Engineer: How does a nanobody grip a helical patch of ferredoxin where leucines sit among charged side chains and a histidine? Burying those polar groups costs them their water, so they need partners.

The target is: MTSTTTQQQLFQYLEDRFSCAQACTACARACALRASLAASDGTAEEELVRRKGILCAEVCDATCRVLSEQGPADEAGVRVRLEWCRTVCLECAHAFDGQPGAEDGAKACRECAQSCTDLLASLA

The starting nanobody is: QVQLQESGGGLVQPGGSLRLSCAASGTTSDFYSLGWYRQAPGKERELVASITMLGTIKYAESVEGRFTISRDNVKNTLYLQMNSLKPEDTAMYYCRDFDRDSWGQGTQVTVSS

Predicted structure:
Amino acid sequence: MTSTTTQQQLFQYLEDRFSCAQACTACARACALRASLAASDGTAEEELVRRKGILCAEVCDATCRVLSEQGPADEAGVRVRLEWCRTVCLECAHAFDGQPGAEDGAKACRECAQSCTDLLASLA
Amino acid sequence: QVQLQESGGGLVQPGGSLRLSCAASGTTSDFYSLGWYRQAPGKERELVASITMLGTIKYAESVEGRFTISRDNVKNTLYLQMNSLKPEDTAMYYCRDFDRDSWGQGTQVTVSS
């Protein structure tokens, strides 16, 4: 939300916000699924997948809840959450790259990170 | 537009060392995941090492213990310290931005006796 809003501008912002929330939900699910499949006696790479996947799922879930709420805009709070969510998603995508069965999760993470970036640009 | 420019390649003897650099630039410089690939003649391009802005690192098994990746987030410069070089390390080395899937032009490393 900015200092000047029309009905059309508000509608587009809400669509962008809910699209980002949907991307966060898809990412949280994909990350949780891949992390749950990581072997407990796995390599350092599988341990990284588990740790980053769990963190990413938790952060994306929390971000989705914030973006889905209807109420007065707290632009500064939303900006901080989006920046952190984007960072966590990109860390998780890196951990997933090249790992068996993690391709969908890496894609979801990058799509979520891009949605966060797009929404951040609209807040400016 | 993103530009990646590698430097630091050259000719060295087996057991020698080289340090590669990659300068990453663009109008919007959000370079989160960067890495080094190499391609020997007649072979496919392979990952050597990668690093994120927060310092999460991955190495190819063939270089672990000998190569060290690092980055300077202020300068957006990626480094590869290559020690104990072997003839098998001879290749063109490329810098990659994983998130934009962008590549540099490469720098040649030749290890020969």

Analyst: Every structure and binding effect here is a computed prediction, not an experimental finding. Numbering is sequential along each chain, with no antibody scheme. Mutations are always in the binder, and each mutant is compared with the parent sequence, the best so far.

Engineer: In CDR1, Tyr32 rests against target Thr87, Leu90 and Glu91 and hydrogen-bonds to Glu91. Does p.Tyr32Phe weaken or strengthen the association?

Analyst: It greatly weakens the predicted association, and no reliable pose emerges. Phenylalanine lacks the hydroxyl, which suggests that the bond to Glu91 matters.

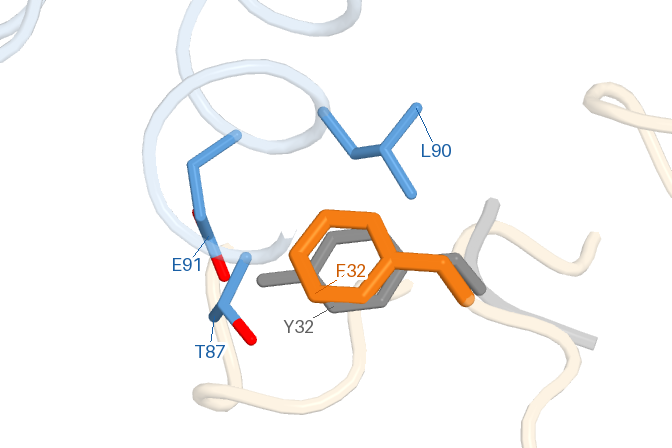
Close-up of p.Tyr32Phe with target Thr87, Leu90 and Glu91, the old side chain in gray, the new one in orange and target residues in blue. These views use one predicted model apiece and draw its polar contacts as dashes; the text counts only contacts that most of the models share.

Engineer: Ser50 in CDR2 hydrogen-bonds to target His94. Is p.Ser50Leu bad news for binding?

Analyst: Yes, predicted binding suffers badly, and the binder cannot be placed with confidence. Leucine offers no hydrogen bond and may be too bulky here.

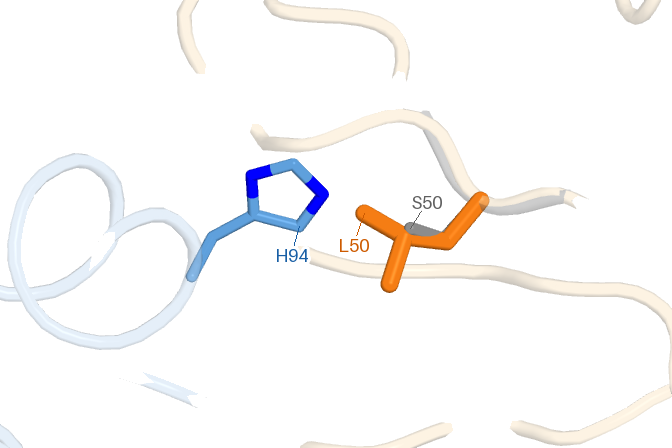
The p.Ser50Leu mutant laid onto the parent's pose, with target His94.

Engineer: Thr52 in CDR2 hydrogen-bonds to target Glu91 and lies against it and His94. Would p.Thr52Met bind more weakly or more strongly?

Analyst: Much more weakly, the prediction says, with no dependable pose. Methionine probably cannot replace a short hydroxyl donor beside the carboxylate.

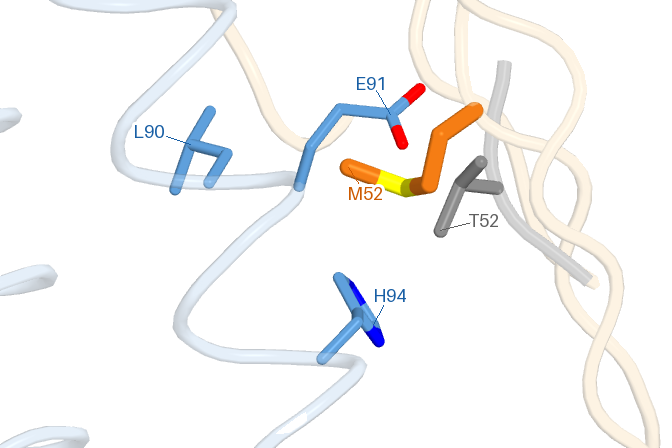
Close-up of p.Thr52Met with target Leu90, Glu91 and His94.

Engineer: Besides Tyr32 on target Thr87, Leu90 and Glu91, there is Ile51, which grazes His94. Does p.Tyr32Thr + p.Ile51Leu weaken or strengthen the association?

Analyst: It sharply weakens it in the model, leaving the pose uncertain. Threonine's hydroxyl may lack tyrosine's reach, but the two mutations cannot be judged separately.

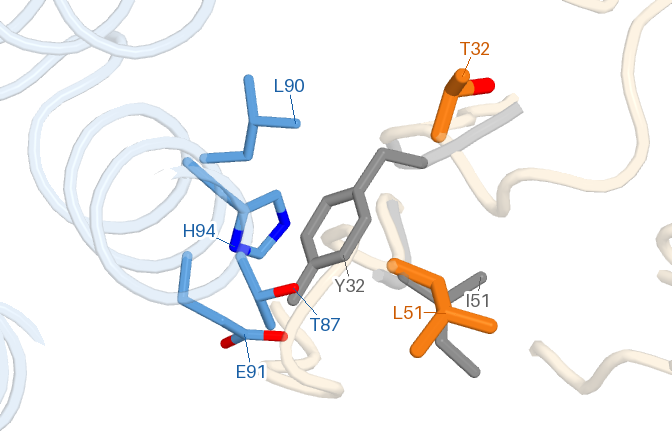
The p.Tyr32Thr + p.Ile51Leu mutant laid onto the parent's pose, with target Thr87, Leu90, Glu91 and His94.

Engineer: Asp99 in CDR3 forms a salt bridge with target Arg110. Does p.Asp99Ala hurt?

Analyst: Yes, expected binding falls steeply, and no convincing pose remains. Alanine cannot pair with arginine, so that charge pair looks like an anchor.

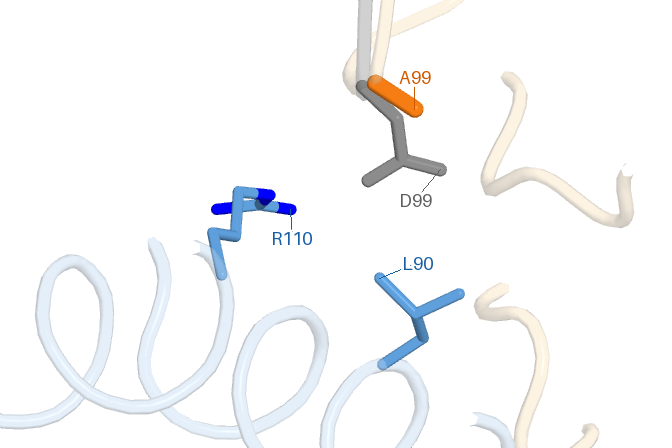
The p.Asp99Ala mutant laid onto the parent's pose, with target Leu90 and Arg110.

Engineer: Ser33 in CDR1 just brushes target Leu90 and His94. Would p.Ser33Thr bind more weakly or more strongly?

Analyst: More strongly, by prediction, and it becomes the parent sequence. Thr33 lightly touches target His94 and Arg110, while binder Thr56 leaves target Leu48. The contacts hardly explain the gain, though the added methyl might steady the loop.

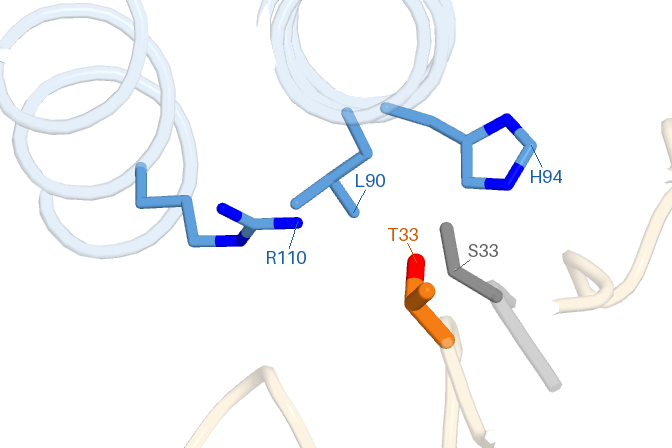
Close-up of p.Ser33Thr with target Leu90, His94 and Arg110.

Engineer: Tyr32 now lies on target Leu90 and Glu91, keeping its hydrogen bond. What does p.Tyr32Phe do to the association in this parent?

Analyst: It greatly weakens it in the prediction. The ring contacts target Thr87, Leu90 and Glu91, and binder Leu54 reaches Thr87, but the hydrogen bond is gone. Packing apparently cannot make up for the hydroxyl.

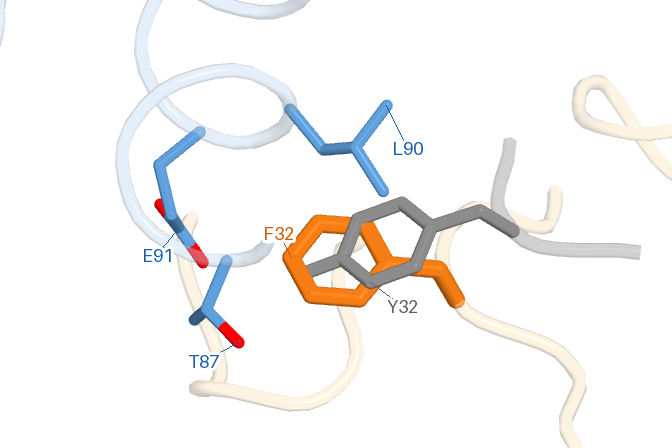
Close-up of p.Tyr32Phe with target Thr87, Leu90 and Glu91.

Engineer: Thr56 in CDR2 hydrogen-bonds to target Glu91 and touches His94, while Phe98 in CDR3 leans on target Asp97. Is p.Thr56Leu + p.Phe98Asp bad news?

Analyst: Yes, modelled binding suffers heavily. Leu56 meets target Leu48, Glu91, His94 and Ala95, while Asp98 has no lasting contact. Binder Tyr32 trades target Glu91 for Arg86, which also pairs with binder Asp30. Glu91 thus loses hydrogen bonds, a plausible cause, though neither mutation is isolated.

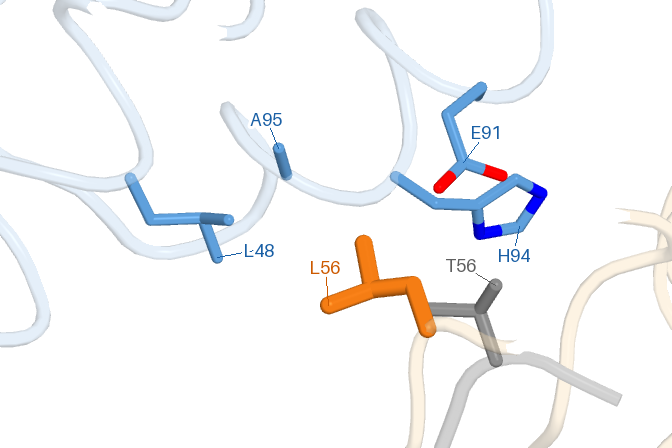
Close-up of p.Thr56Leu with target Leu48, Glu91, His94 and Ala95.

Engineer: Phe31 in CDR1 has no stable target contact, and Phe98 leans on target Asp97. Would p.Phe31Pro + p.Phe98Leu bind more weakly or more strongly?

Analyst: More strongly, the model suggests, so both are carried forward. Pro31 also stays clear, and Leu98 skims target Asp97 and Arg110. Binder Leu54 gains packing on Thr87, and binder Asp99 on Arg110. The loops may settle better, but neither mutation can take the credit alone.

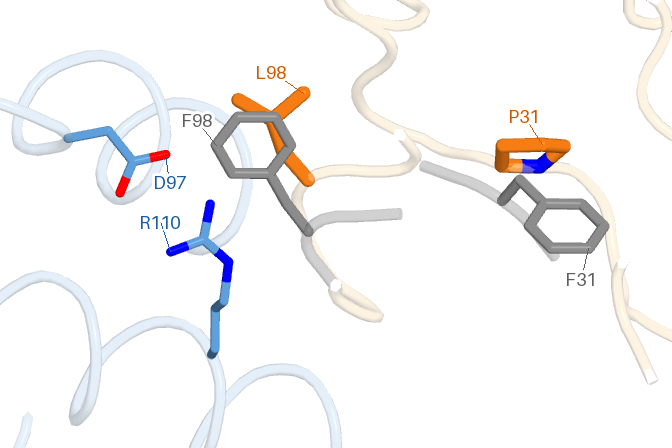
Close-up of p.Phe31Pro + p.Phe98Leu with target Asp97 and Arg110.

Engineer: Leu98 only skims target Asp97 and Arg110. Does p.Leu98Pro weaken or strengthen the association?

Analyst: It strengthens the predicted association, giving a new parent sequence. Pro98 touches those residues just as lightly. Binder Tyr32 regains target Thr87, and binder Thr56 and Lys58 meet Leu48, while Asp99 keeps its salt bridge but loses its packing on Arg110. Proline may restrain CDR3 in a useful shape.

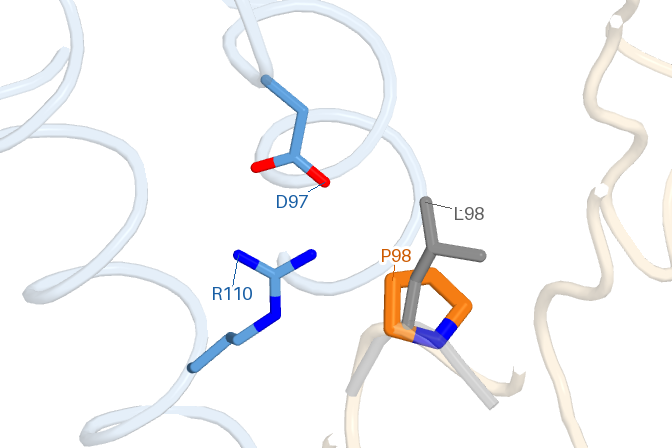
Close-up of p.Leu98Pro with target Asp97 and Arg110.

Engineer: Tyr32 again covers target Thr87, Leu90 and Glu91, with its bond to Glu91. Does p.Tyr32Met hurt?

Analyst: Yes, predicted binding suffers. Met32 keeps Thr87 and Leu90 but loses Glu91, so it seems to do only the nonpolar part of tyrosine's job.

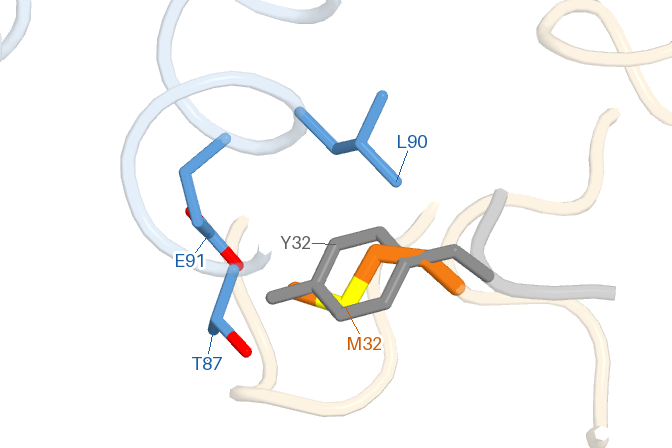
Close-up of p.Tyr32Met with target Thr87, Leu90 and Glu91.

Engineer: Replacing that same tyrosine, would p.Tyr32Glu bind more weakly or more strongly?

Analyst: More weakly, by prediction. Glu32 retains only target Leu90. A carboxylate cannot donate a hydrogen bond to Glu91 and probably repels it.

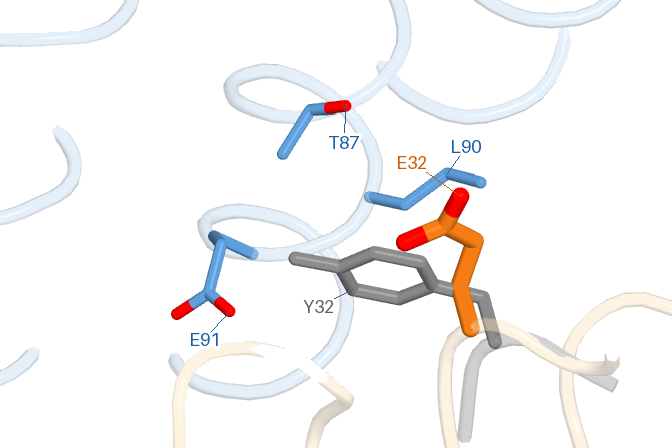
Close-up of p.Tyr32Glu with target Thr87, Leu90 and Glu91.

Engineer: And does p.Tyr32Val, at the same spot, weaken or strengthen the association?

Analyst: It weakens the computed association severely. Val32 touches target Thr87, Leu90 and Glu91 without a hydrogen bond. Binder Thr56 also loses its bond to Glu91, and binder Lys58 leaves Leu48. Binder Leu54 shifts from Thr87 to Trp84, binder Ser29 bonds to Glu83, and the backbone of binder Met53 bonds to Glu91. The rearranged interface seems a poor substitute.

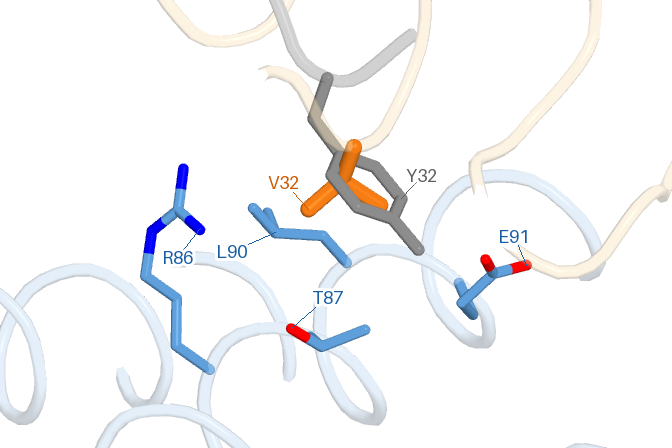
Close-up of p.Tyr32Val with target Arg86, Thr87, Leu90 and Glu91.

Engineer: Leu54 in CDR2 sits on target Thr87 and Glu91. Thr56 contacts Leu48 and His94 and bonds to Glu91. Is p.Leu54Met + p.Thr56Ala bad news?

Analyst: Yes, expected binding drops. Met54 keeps only Glu91, and Ala56 merely grazes Glu91 and His94. Binder Thr33 loses the packing it has on His94 in this parent, and binder Lys58 loses Leu48. The missing hydroxyl is a suspect, but either mutation could contribute.

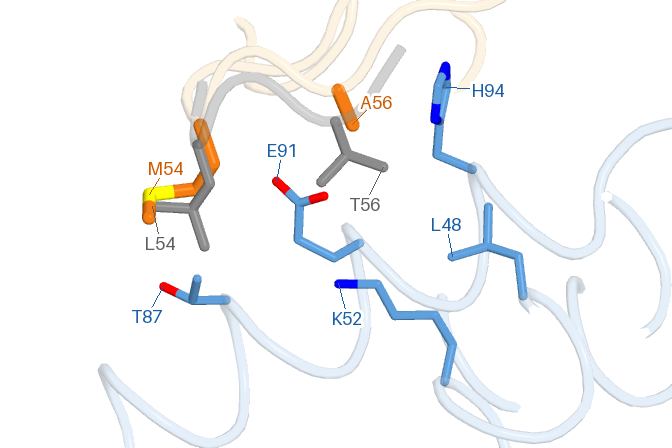
Close-up of p.Leu54Met + p.Thr56Ala with target Leu48, Lys52, Thr87, Glu91 and His94.

Engineer: Thr33 rests on target His94, and Leu54 on Thr87 and Glu91. Would p.Thr33Ile + p.Leu54Ile bind more weakly or more strongly?

Analyst: Far more weakly in the model, with no trustworthy pose. Extra bulk at 33 or altered branching at 54 could spoil the fit.

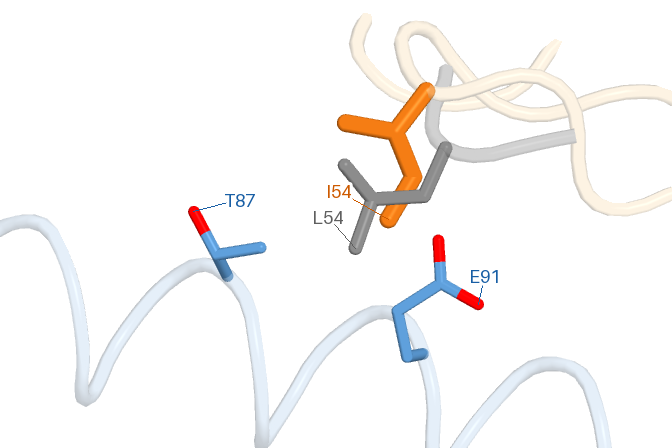
Close-up of p.Leu54Ile with target Thr87 and Glu91.

Engineer: Lys58 in CDR2 lies along target Leu48 and His94 and hydrogen-bonds to the backbone of His94 and Asp97. Does p.Lys58His weaken or strengthen the association?

Analyst: It greatly weakens the predicted association, and the pose becomes doubtful. Histidine is shorter and mostly neutral, so it probably cannot serve those backbone carbonyls as lysine does.

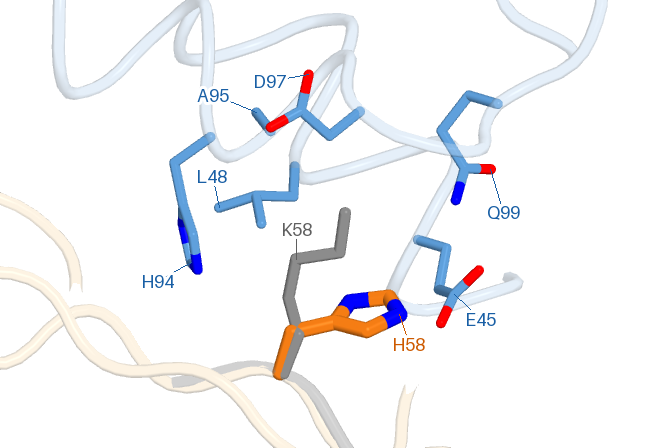
The p.Lys58His mutant laid onto the parent's pose, with target Glu45, Leu48, His94, Ala95, Asp97 and Gln99.

Engineer: Thr33 contacts target His94, and Asp99 pairs with Arg110. Does p.Thr33Asp + p.Asp99Glu hurt?

Analyst: Yes, modelled binding suffers greatly. Asp33 keeps His94 and forms a salt bridge with Arg110, but sits near target Asp97, a like charge. Glu99 touches Arg110 without a salt bridge. Binder Tyr32 loses Thr87, and binder Thr56 loses His94. Repulsion, the displaced charge pair or both may be responsible.

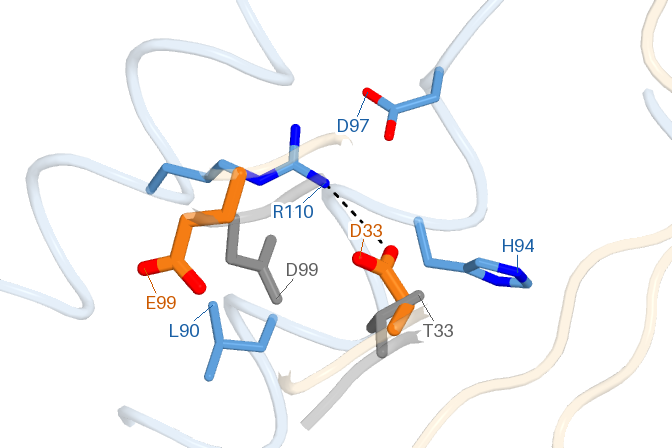
Close-up of p.Thr33Asp + p.Asp99Glu with target Leu90, His94, Asp97 and Arg110.

Engineer: Thr56 touches target Leu48 and His94 and bonds to Glu91. Would p.Thr56Lys bind more weakly or more strongly?

Analyst: Much more weakly, the prediction says. Despite its charge, Lys56 forms no salt bridge and only brushes Glu91 and His94. Binder Thr33 loses His94, and binder Lys58 loses Leu48. As with leucine and alanine here, threonine's hydrogen bond disappears, so a short hydroxyl side chain seems to fit best.

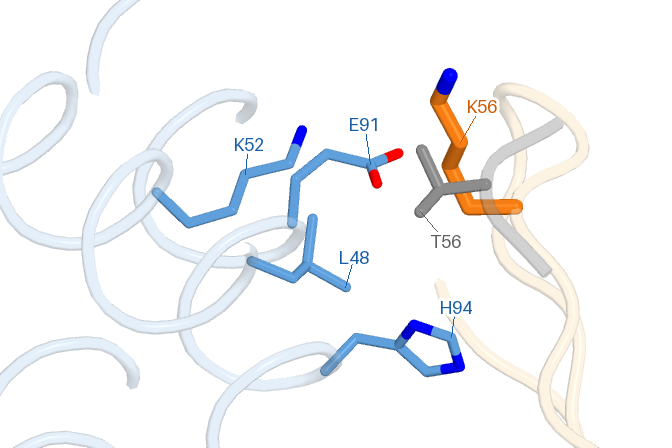
Close-up of p.Thr56Lys with target Leu48, Lys52, Glu91 and His94.

Engineer: Thr52 bonds to target Glu91 and sits against it and His94. Does p.Thr52Asp weaken or strengthen the association?

Analyst: It sharply weakens the computed association, with no credible pose. Like methionine, aspartate removes the hydroxyl, and it probably also repels Glu91.

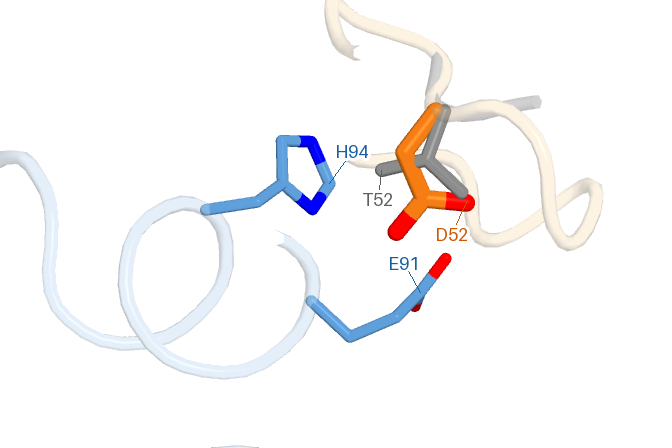
The p.Thr52Asp mutant laid onto the parent's pose, with target Glu91 and His94.

Engineer: Which design comes out best overall?

Analyst: The one carrying p.Phe31Pro + p.Ser33Thr + p.Phe98Pro. Its predicted binding is far better than the starting design's, and its interface is modelled with confidence.

Its sequence is: QVQLQESGGGLVQPGGSLRLSCAASGTTSDPYTLGWYRQAPGKERELVASITMLGTIKYAESVEGRFTISRDNVKNTLYLQMNSLKPEDTAMYYCRDPDRDSWGQGTQVTVSS

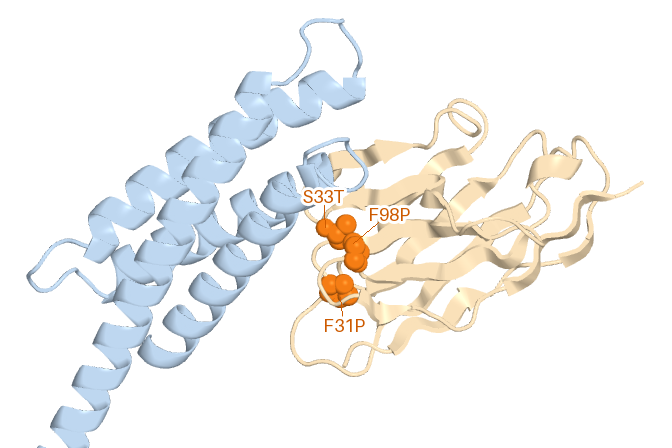
The whole final complex, with the target in pale blue, the binder in pale orange and side chains that differ from the start as orange spheres.

Engineer: So what does this target want from a binder?

Analyst: The predictions favor hydroxyl donors around target Glu91, supplied by binder Tyr32, Thr52 and Thr56, with the tyrosine ring also covering Thr87 and Leu90. They favor small polar residues, binder Ser50 and Thr33, beside target His94. Binder Lys58 supplies a long, charged side chain for the backbone of His94 and Asp97, and binder Asp99 an acid for Arg110. Binder Leu54 adds nonpolar packing on Thr87 and Glu91, though it is never varied alone.

The predicted gains come from positions with little direct contact, namely threonine at 33 and proline at 98, with proline at 31 untested by itself. The predictions disfavor trading those hydroxyls for nonpolar groups or lysine, placing acids near target Glu91 or possibly Asp97, and removing either charged anchor.